# Mutations in a nanobody modelled against a glutaredoxin-like domain

The starting design was a 113-residue nanobody (VHH), modelled with its three complementarity-determining regions (CDRs) against a patch of loops and helices on the glutaredoxin-like domain (DUF836) of Moraxella cuniculi.

Target sequence: MSTILSPSTRLILAQLNTNKHLLSHAHPDGTQIIAEILACFTTTHAAKTWYLLGTDGCHLCQIATQTVNQALSIITNPPTLATLDLSDSSDLLLVDMLGSSIPILIANNRLLCYPFGLMDITQIINP

Starting design: QVQLVESGGGLVQPGRSLRLSCAASGYTDEILLMAWYRQAPGKQRELVASIFIGGNTNYADSVKGRFTISRDNGKNTVYLQMNSLKPEDTAVYYCNVGGERYWGQGTQVTVSS

Structure prediction before any mutation:
């Protein structure tokens, strides 16, 4: 019964179902929240990496990937976009809390819950 | 209107099996996550098992190896095969579609001698 997510992170993430934009802007705890989320997965630790959190068979995840790649194509020296499958999470609470919110873009200490477009991604590139 | 209808519960002896079904209706988009939860008297509702549209599954430690979740995407229906049932599995079982706030009536599973 190990849990990775701290009580404070769980409280914030529990609000995403009713406020999908909660973490689309700078949040005082954003760095900690994202670090705890990523700790639930095996990641590559590349220094400049964005993550798209989704799952296999997800049509909206394919659309979201295309949208993010489109936004990244205009950036000099862009981050790498990596995918994570929510079903691979080592913490079941994360699956429960985020399962209705994927695809989620994890980038620049933000969580963008779908739907999002080029304008939303541009905002996190150039806040 | 979204509706979730659970069925298949009952009273069984320890060591026996039950198969639960849940049909989801009223959805126009693909359902990425379907899950079974349970709530025993005096306890909080807990996640038992989940299955993603691509077939990947997650299980609570207490049911691993005994319960199997599956889904029929064409029918938006999720199943829970519960083998080797124990008295501790006694609860009302609910299905849900990944954080949906509406909960149906559930289906009672009672495991008792």
């Amino acid at each position: 019964m190990s849990t990775i997510l701290s009580p404070s992170t769980r409280l914030i993430l529990a609000q995403l179902n009713t406020n999908k934009h909660l973490l689309s802007h700078a949040h005082p705890d954003g760095t900690q929240i994202i670090a705890e989320i990523l700790a639930c997965f095996t990641t590559t630790h590349a220094a400049k990496t964005w993550y798209l959190l989704g799952t296999d068979g997800c049509h909206l995840c394919q659309i979201a990937t295309q949208t993010v790649n489109q936004a990244l194509s205009i950036i000099t020296n862009p981050p790498t976009l990596a995918t994570l499958d929510l079903s691979d999470s080592s913490d079941l609470l994360l699956v429960d809390m985020l399962g209705s919110s994927i695809p989620i873009l994890i980038a620049n200490n933000r969580l963008l819950c779908y739907p999002f477009g080029l304008m939303d991604i541009t905002q996190i590139i150039n806040p | 209107q979204v509706q979730l209808v659970e069925s298949g519960g009952g009273l069984v002896q320890p060591g026996r099996s039950l198969r639960l079904s849940c049909a989801a209706s009223g959805y126009t988009d693909e359902i990425l996550l379907m899950a079974w939860y349970r709530q025993a008297p005096g306890k909080q509702r807990e996640l038992v098992a989940s299955i993603f549209i691509g077939g990947n599954t997650n299980y609570a430690d207490s049911v691993k190896g005994r319960f199997t979740i599956s889904r029929d995407n064409g029918k938006n229906t999720v199943y829970l095969q519960m083998n080797s049932l124990k008295p501790e599995d006694t609860a009302v079982y609910y299905c849900n579609v990944g954080g949906e706030r509406y909960w149906g009536q559930g289906t009672q599973v009672t495991v008792s001698s």

In CDR2, Phe52 lay among target Thr55, Leu86, Ser87, Val95 and Ile102, flanked by hydrogen bonds from Gly54, Asn56 and Asn58. In CDR1, Leu32 rested on target Cys58 and Ile102, and Leu33 on target Gly99. Framework Tyr37 hydrogen-bonded to target Asp96, and Gly98 of CDR3 to target Ser100. Numbering is sequential along each chain, and residues belong to the binder unless assigned to the target.

All structures and effects on binding were computed rather than measured. Each mutant was made from, and compared with, the incumbent, the best design up to that point.

## Gly54 to Val, Asn58 to Ser, Tyr59 to Val

This triple mutant was predicted to bind far more weakly and could not be placed reliably. Gly54 had hydrogen-bonded to the backbone of target Asp56, and Asn58 to that of target Ser87. A branched valine and a shorter serine may have disrupted these bonds.

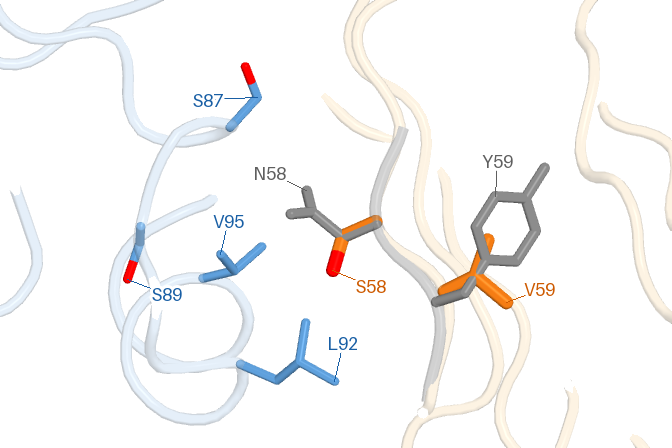
Asn58 to Ser and Tyr59 to Val, overlaid on the earlier pose near target Ser87 and Leu92, with old side chains gray, new ones orange and target residues blue. Here and below, any dashes link polar atoms that lie close in one sampled model; some don't hold up in repeat predictions, and the text doesn't count them.

## Gly54 to His, Asn56 to Asp

The pair ranked far worse, with no dependable pose. Asn56 had hydrogen-bonded to target Asp85 and Ser87, so aspartate probably brought like charges together, while histidine may have crowded the close backbone approach at position 54.

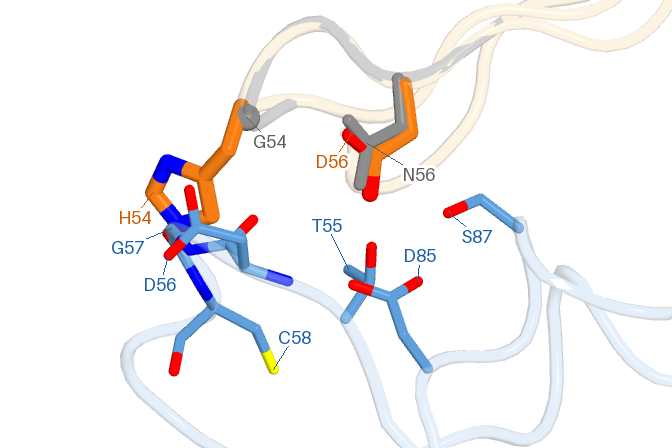
Asn56 to Asp and Gly54 to His, overlaid on the earlier pose near target Asp56, Asp85 and Ser87.

## Ile53 to Tyr, Tyr59 to Leu

These mutations brought a large predicted loss and left the docking uncertain. Ile53 had rested on target Gly57, where a bulky ring may fit poorly, whereas Tyr59 had only grazed target Leu92.

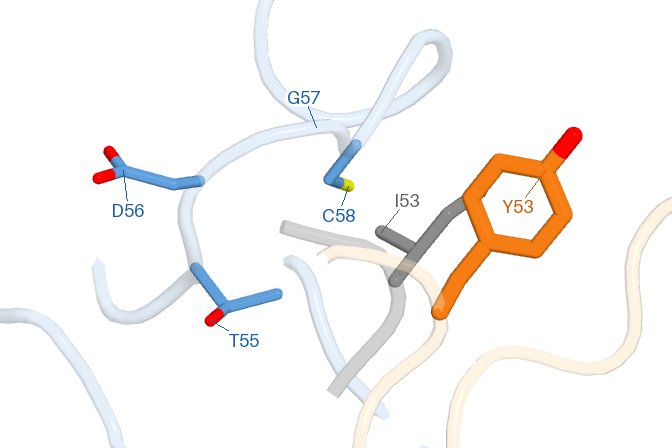
Ile53 to Tyr beside target Asp56 and Gly57.

## Leu32 to Phe, Phe52 to Leu, Asn56 to Gln

This mutant came out behind in the prediction. It enlarged the residue facing target Cys58, removed the central aromatic ring and lengthened a hydrogen-bonding amide. Without a trustworthy pose, the cause remained unclear.

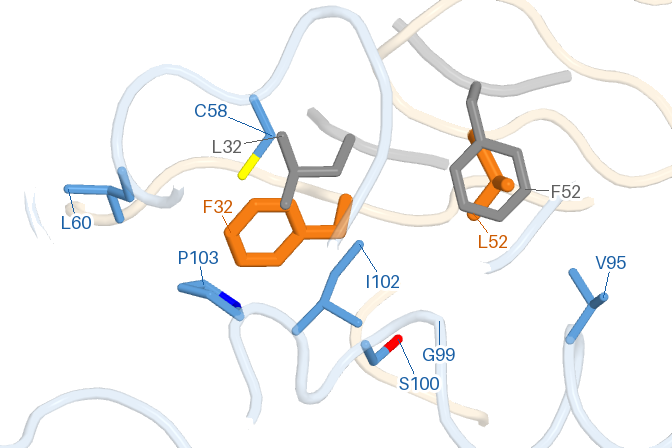
Phe52 to Leu and Leu32 to Phe near target Cys58, Val95 and Ile102.

## Gly54 to His, Asn58 to Tyr, Arg101 to Leu

The combination was predicted to diminish binding greatly, and no reliable pose emerged. It again replaced Gly54, and removed the amide bonded to target Ser87; either could have contributed. Arg101 had scarcely reached the target.

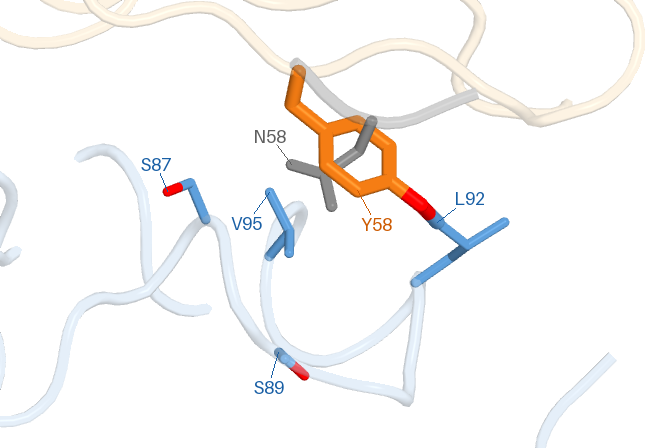
Asn58 to Tyr near target Ser87 and Leu92.

## Glu30 to Gln

Glutamine at position 30 ranked worse, leaving the starting design as the incumbent. Glu30 had only brushed target Gly57, Cys58 and His59, and the mutant's placement was uncertain, so the contacts offered no explanation.

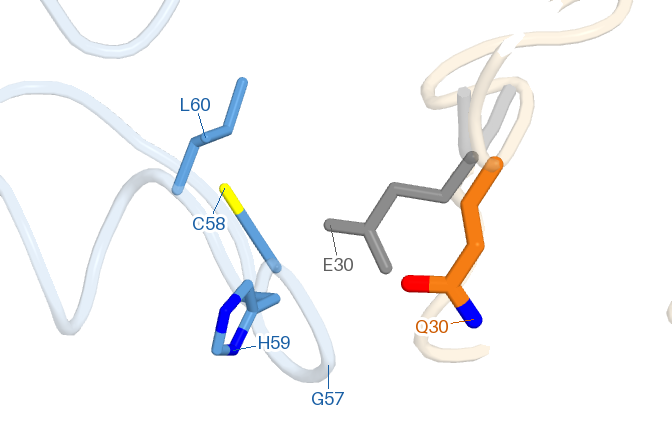
Glu30 to Gln, overlaid on the earlier pose near target Gly57 and His59.

## Gly98 to Phe

Phenylalanine at position 98 was predicted to boost binding and was carried forward. Glycine's backbone hydrogen bonds to target Ser100 gave way to a ring lying against target Asp96, Gly99 and Ser100, and framework Leu47 now met target Asp96. The added buried surface probably outweighed the lost bonds.

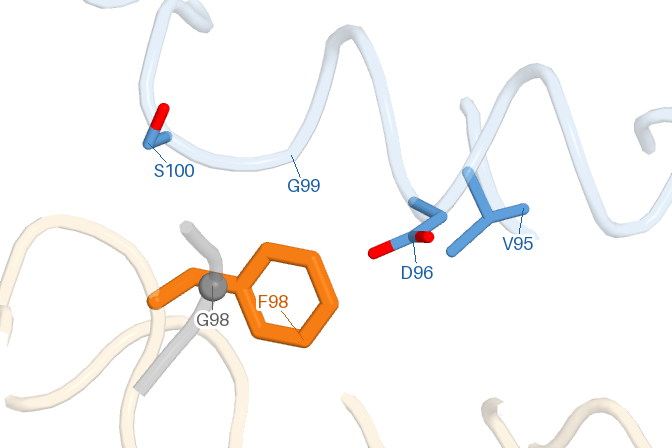
Gly98 to Phe beside target Asp96, Gly99 and Ser100.

## Leu33 to Ile

The isoleucine mutant ranked better and became the incumbent. Both isomers touched target Gly99, but Phe98 now reached target Val95, and the backbone of binder Gly99 hydrogen-bonded to target Ser100. Branching nearer the backbone may have helped CDR3 settle alongside.

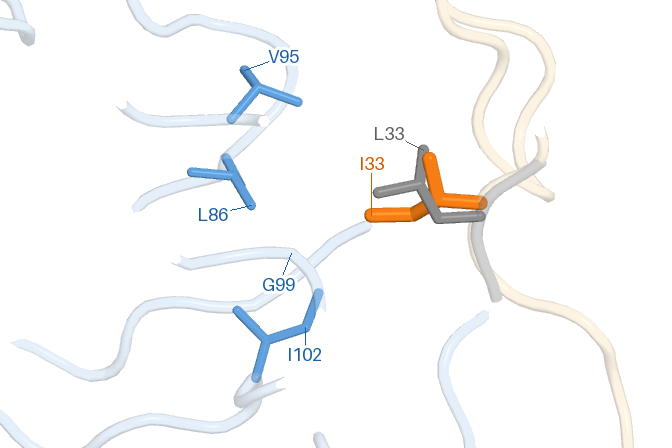
Leu33 to Ile near target Val95, Gly99 and Ile102.

## Thr28 to Asp, Phe98 to Gly

A large predicted loss followed these mutations. Position 28 made no lasting contact in either form, whereas glycine surrendered the ring's packing on target Val95, Asp96 and Gly99. Gly54 regained its bond to target Asp56, but binder Leu47, Asn58 and Gly99 each lost an interaction.

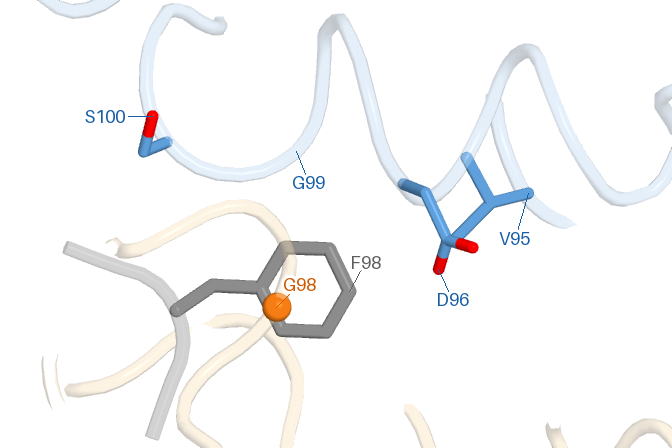
Phe98 to Gly beside target Val95, Asp96 and Gly99.

## Phe52 to Trp, Gly54 to Ala, Phe98 to Ser

This mutant fell far behind in the prediction. Tryptophan kept the partners of Phe52, and alanine touched target Asp56, but serine only skimmed target Gly99 and Ser100. Losing the Phe98 ring was a plausible cause, although not an isolated one.

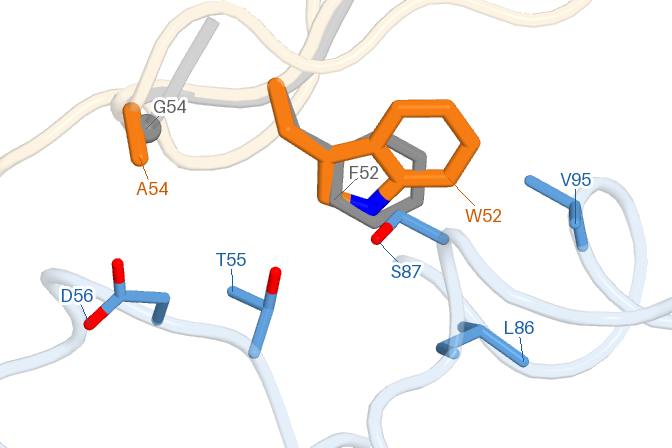
Phe52 to Trp and Gly54 to Ala near target Asp56, Leu86 and Val95.

## Glu30 to Gln on the Ile33, Phe98 background

Here the glutamine mutant was predicted to bind more weakly than the incumbent. Yet Gln30 hydrogen-bonded to the backbones of target Gly57 and His59 and lay against target Cys58 and His59. These added contacts did not account for the result.

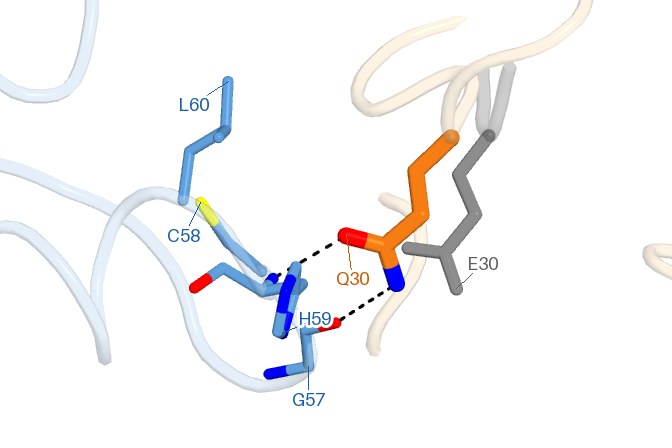
Glu30 to Gln beside target Gly57, Cys58 and His59.

## Tyr59 to Phe

Phenylalanine at position 59 left predicted binding essentially unchanged and was not retained. Either ring merely grazed target Leu92, suggesting that the hydroxyl contributed little.

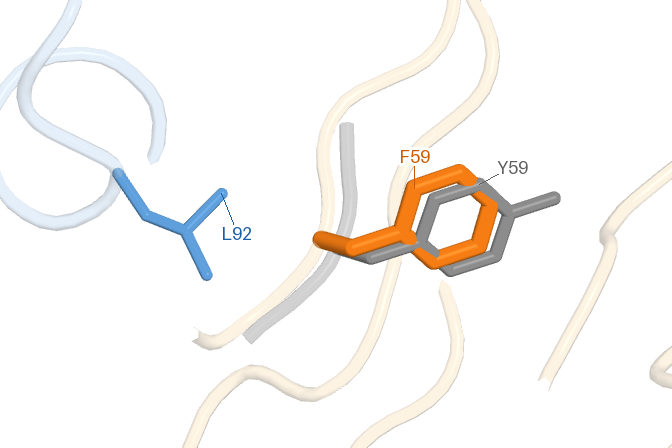
Tyr59 to Phe near target Leu92.

## Phe98 to Gly

Restoring glycine alone ranked far worse. Backbone hydrogen bonds to target Ser100 and Asp56 returned, but the ring's packing vanished, along with the Leu47 contact and the bond from binder Gly99. This isolated the value of the phenylalanine, for which the restored bonds apparently could not compensate.

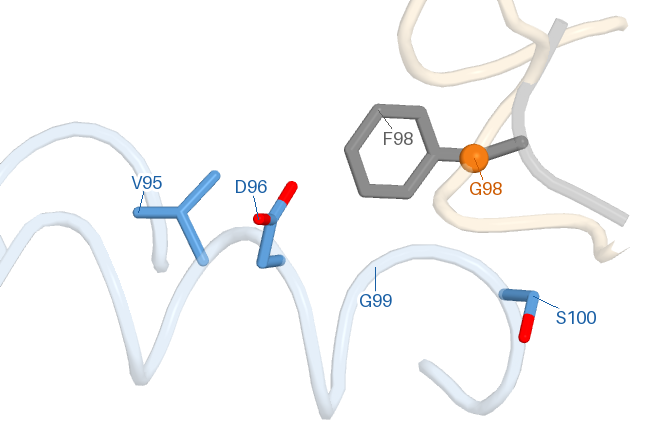
Phe98 to Gly beside target Val95, Gly99 and Ser100.

## Ile53 to Phe, Tyr59 to Asn

The double mutant was predicted to bind much more weakly. Both positions kept their partners, but Leu32 parted from target Ile102 and Asn58 lost its bond to target Ser87. A ring at position 53 may have shifted the binder, although, as before, position 59 changed too.

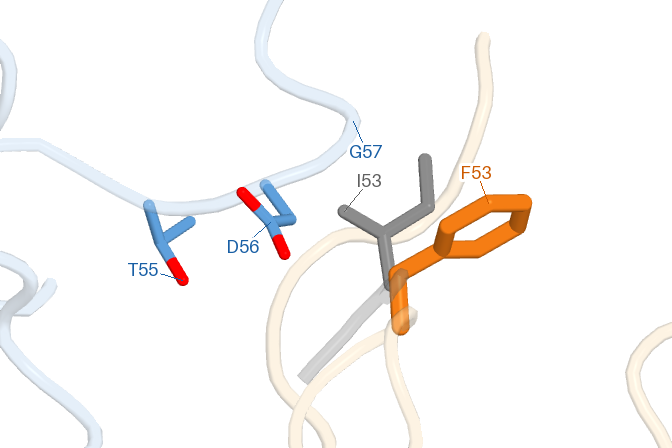
Ile53 to Phe beside target Asp56 and Gly57.

## Leu32 to Ile, Ile33 to Met

Together these mutations produced a large predicted loss. Both side chains retained their partners, and new contacts appeared elsewhere, but binder Gly99 lost its bond to target Ser100. Side-chain shape may have mattered in ways the contacts did not reveal.

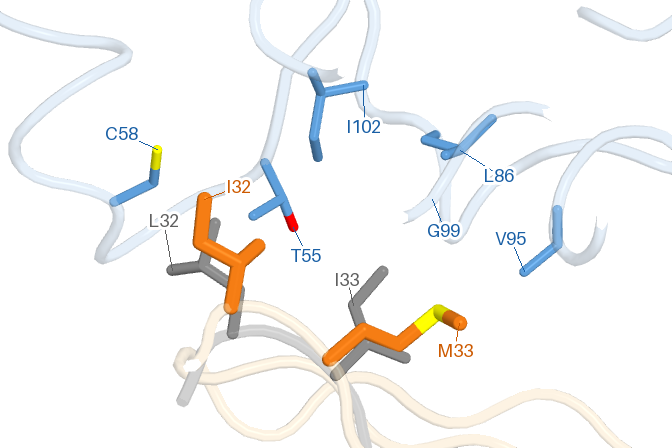
Leu32 to Ile and Ile33 to Met near target Cys58, Gly99 and Ile102.

## Glu30 to Gln, Gly99 to Ser

This pair came out ahead in the prediction, and both mutations were kept. Gln30 bonded to the backbones of target Gly57 and His59. Ser99 gave up glycine's bond to target Ser100 and made no persistent contact, while Phe98 gained packing on that target residue. Because Gln30 alone had ranked worse on the same incumbent, serine made the difference, perhaps by reshaping CDR3. Whether it needed Gln30 was not tested.

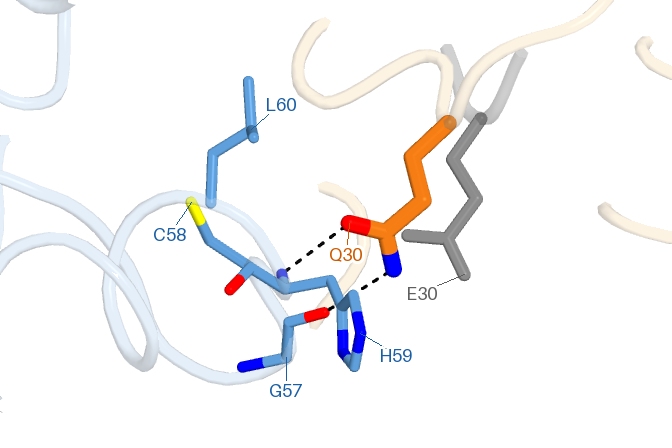
Glu30 to Gln beside target Gly57 and His59.

## Gln30 to Asp, Ser50 to Asn, Asn56 to Leu

These mutations were predicted to diminish binding sharply, and the mutant could not be docked with confidence. Aspartate lacks glutamine's reach and hydrogen-bond donor, and a leucine side chain cannot replace the bond from Asn56 to target Ser87, so either may have contributed. Ser50 had lightly touched target Leu92 and Val95.

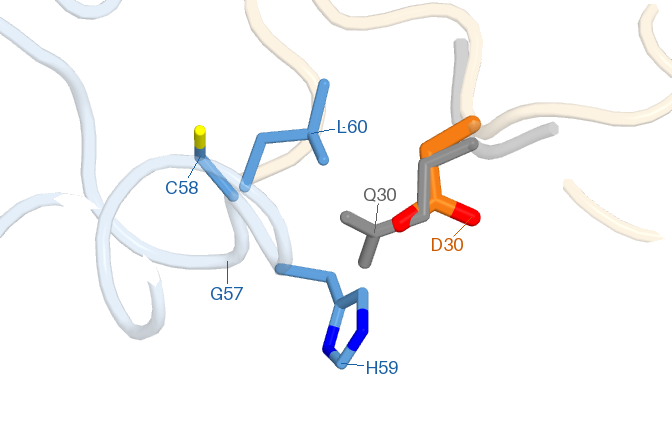
Gln30 to Asp near target Gly57 and His59.

## Asn58 to Leu, Ser99 to Tyr, Arg101 to Asn

This triple mutant was predicted to bind more tightly and replaced the incumbent. Leu58 exchanged a hydrogen bond to target Ser87 for packing against target Ser87 and Leu92, and Leu47 reached target Val95. Tyr99 and Asn101 made no lasting contact, and target Asp96 lost both its bond from Arg101 and its contact with Phe98. Broader nonpolar packing may explain the predicted gain, but no mutation was tested alone.

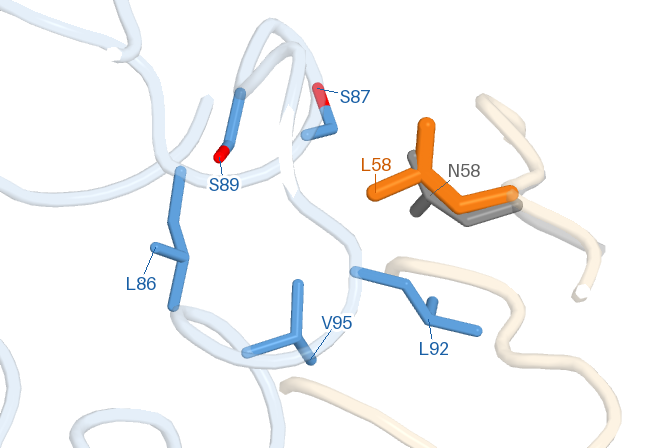
Asn58 to Leu beside target Ser87, Leu92 and Val95.

## The final design and what the predictions favored

That mutant was the best overall and ranked far better than the start. It carried Gln30, Ile33, Leu58, Phe98, Tyr99 and Asn101.

Final design: QVQLVESGGGLVQPGRSLRLSCAASGYTDQILIMAWYRQAPGKQRELVASIFIGGNTLYADSVKGRFTISRDNGKNTVYLQMNSLKPEDTAVYYCNVFYENYWGQGTQVTVSS

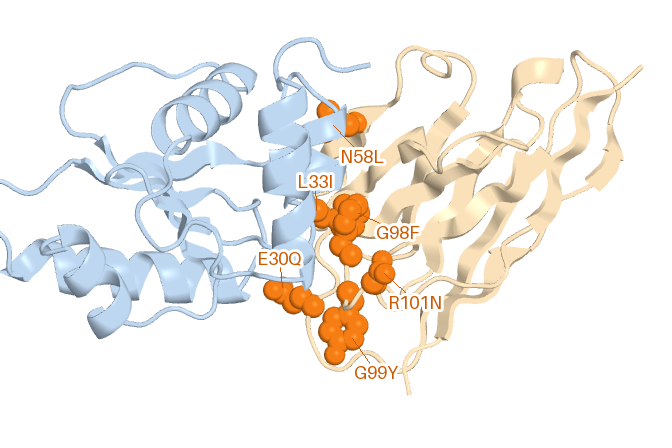
The final complex, with the target pale blue, the binder pale orange and side chains differing from the start as orange spheres.

The predictions favored broad nonpolar coverage of the target surface around Leu86, Leu92, Val95 and Gly99. The clearest evidence supported an aromatic ring at binder position 98 and isoleucine over leucine at 33. In the confidently modelled final interface, Phe52, Leu47 and Leu58 extended this patch, while Leu32 and Ile53 covered target Cys58 and Gly57, respectively. Neutral polar side chains supplied the hydrogen bonds: Tyr37 to target Asp96, Asn56 to target Ser87, and Gln30 to the target backbone, although Gln30 was favored only alongside a mutation at 99.

The predictions most clearly disfavored returning position 98 to glycine. They also went against mutants with a side chain at 54, a ring at 53, or replacements for Leu32, Phe52 or Asn56, though those mutations occurred only in combinations. Additional hydrogen bonds did not by themselves ensure a predicted gain.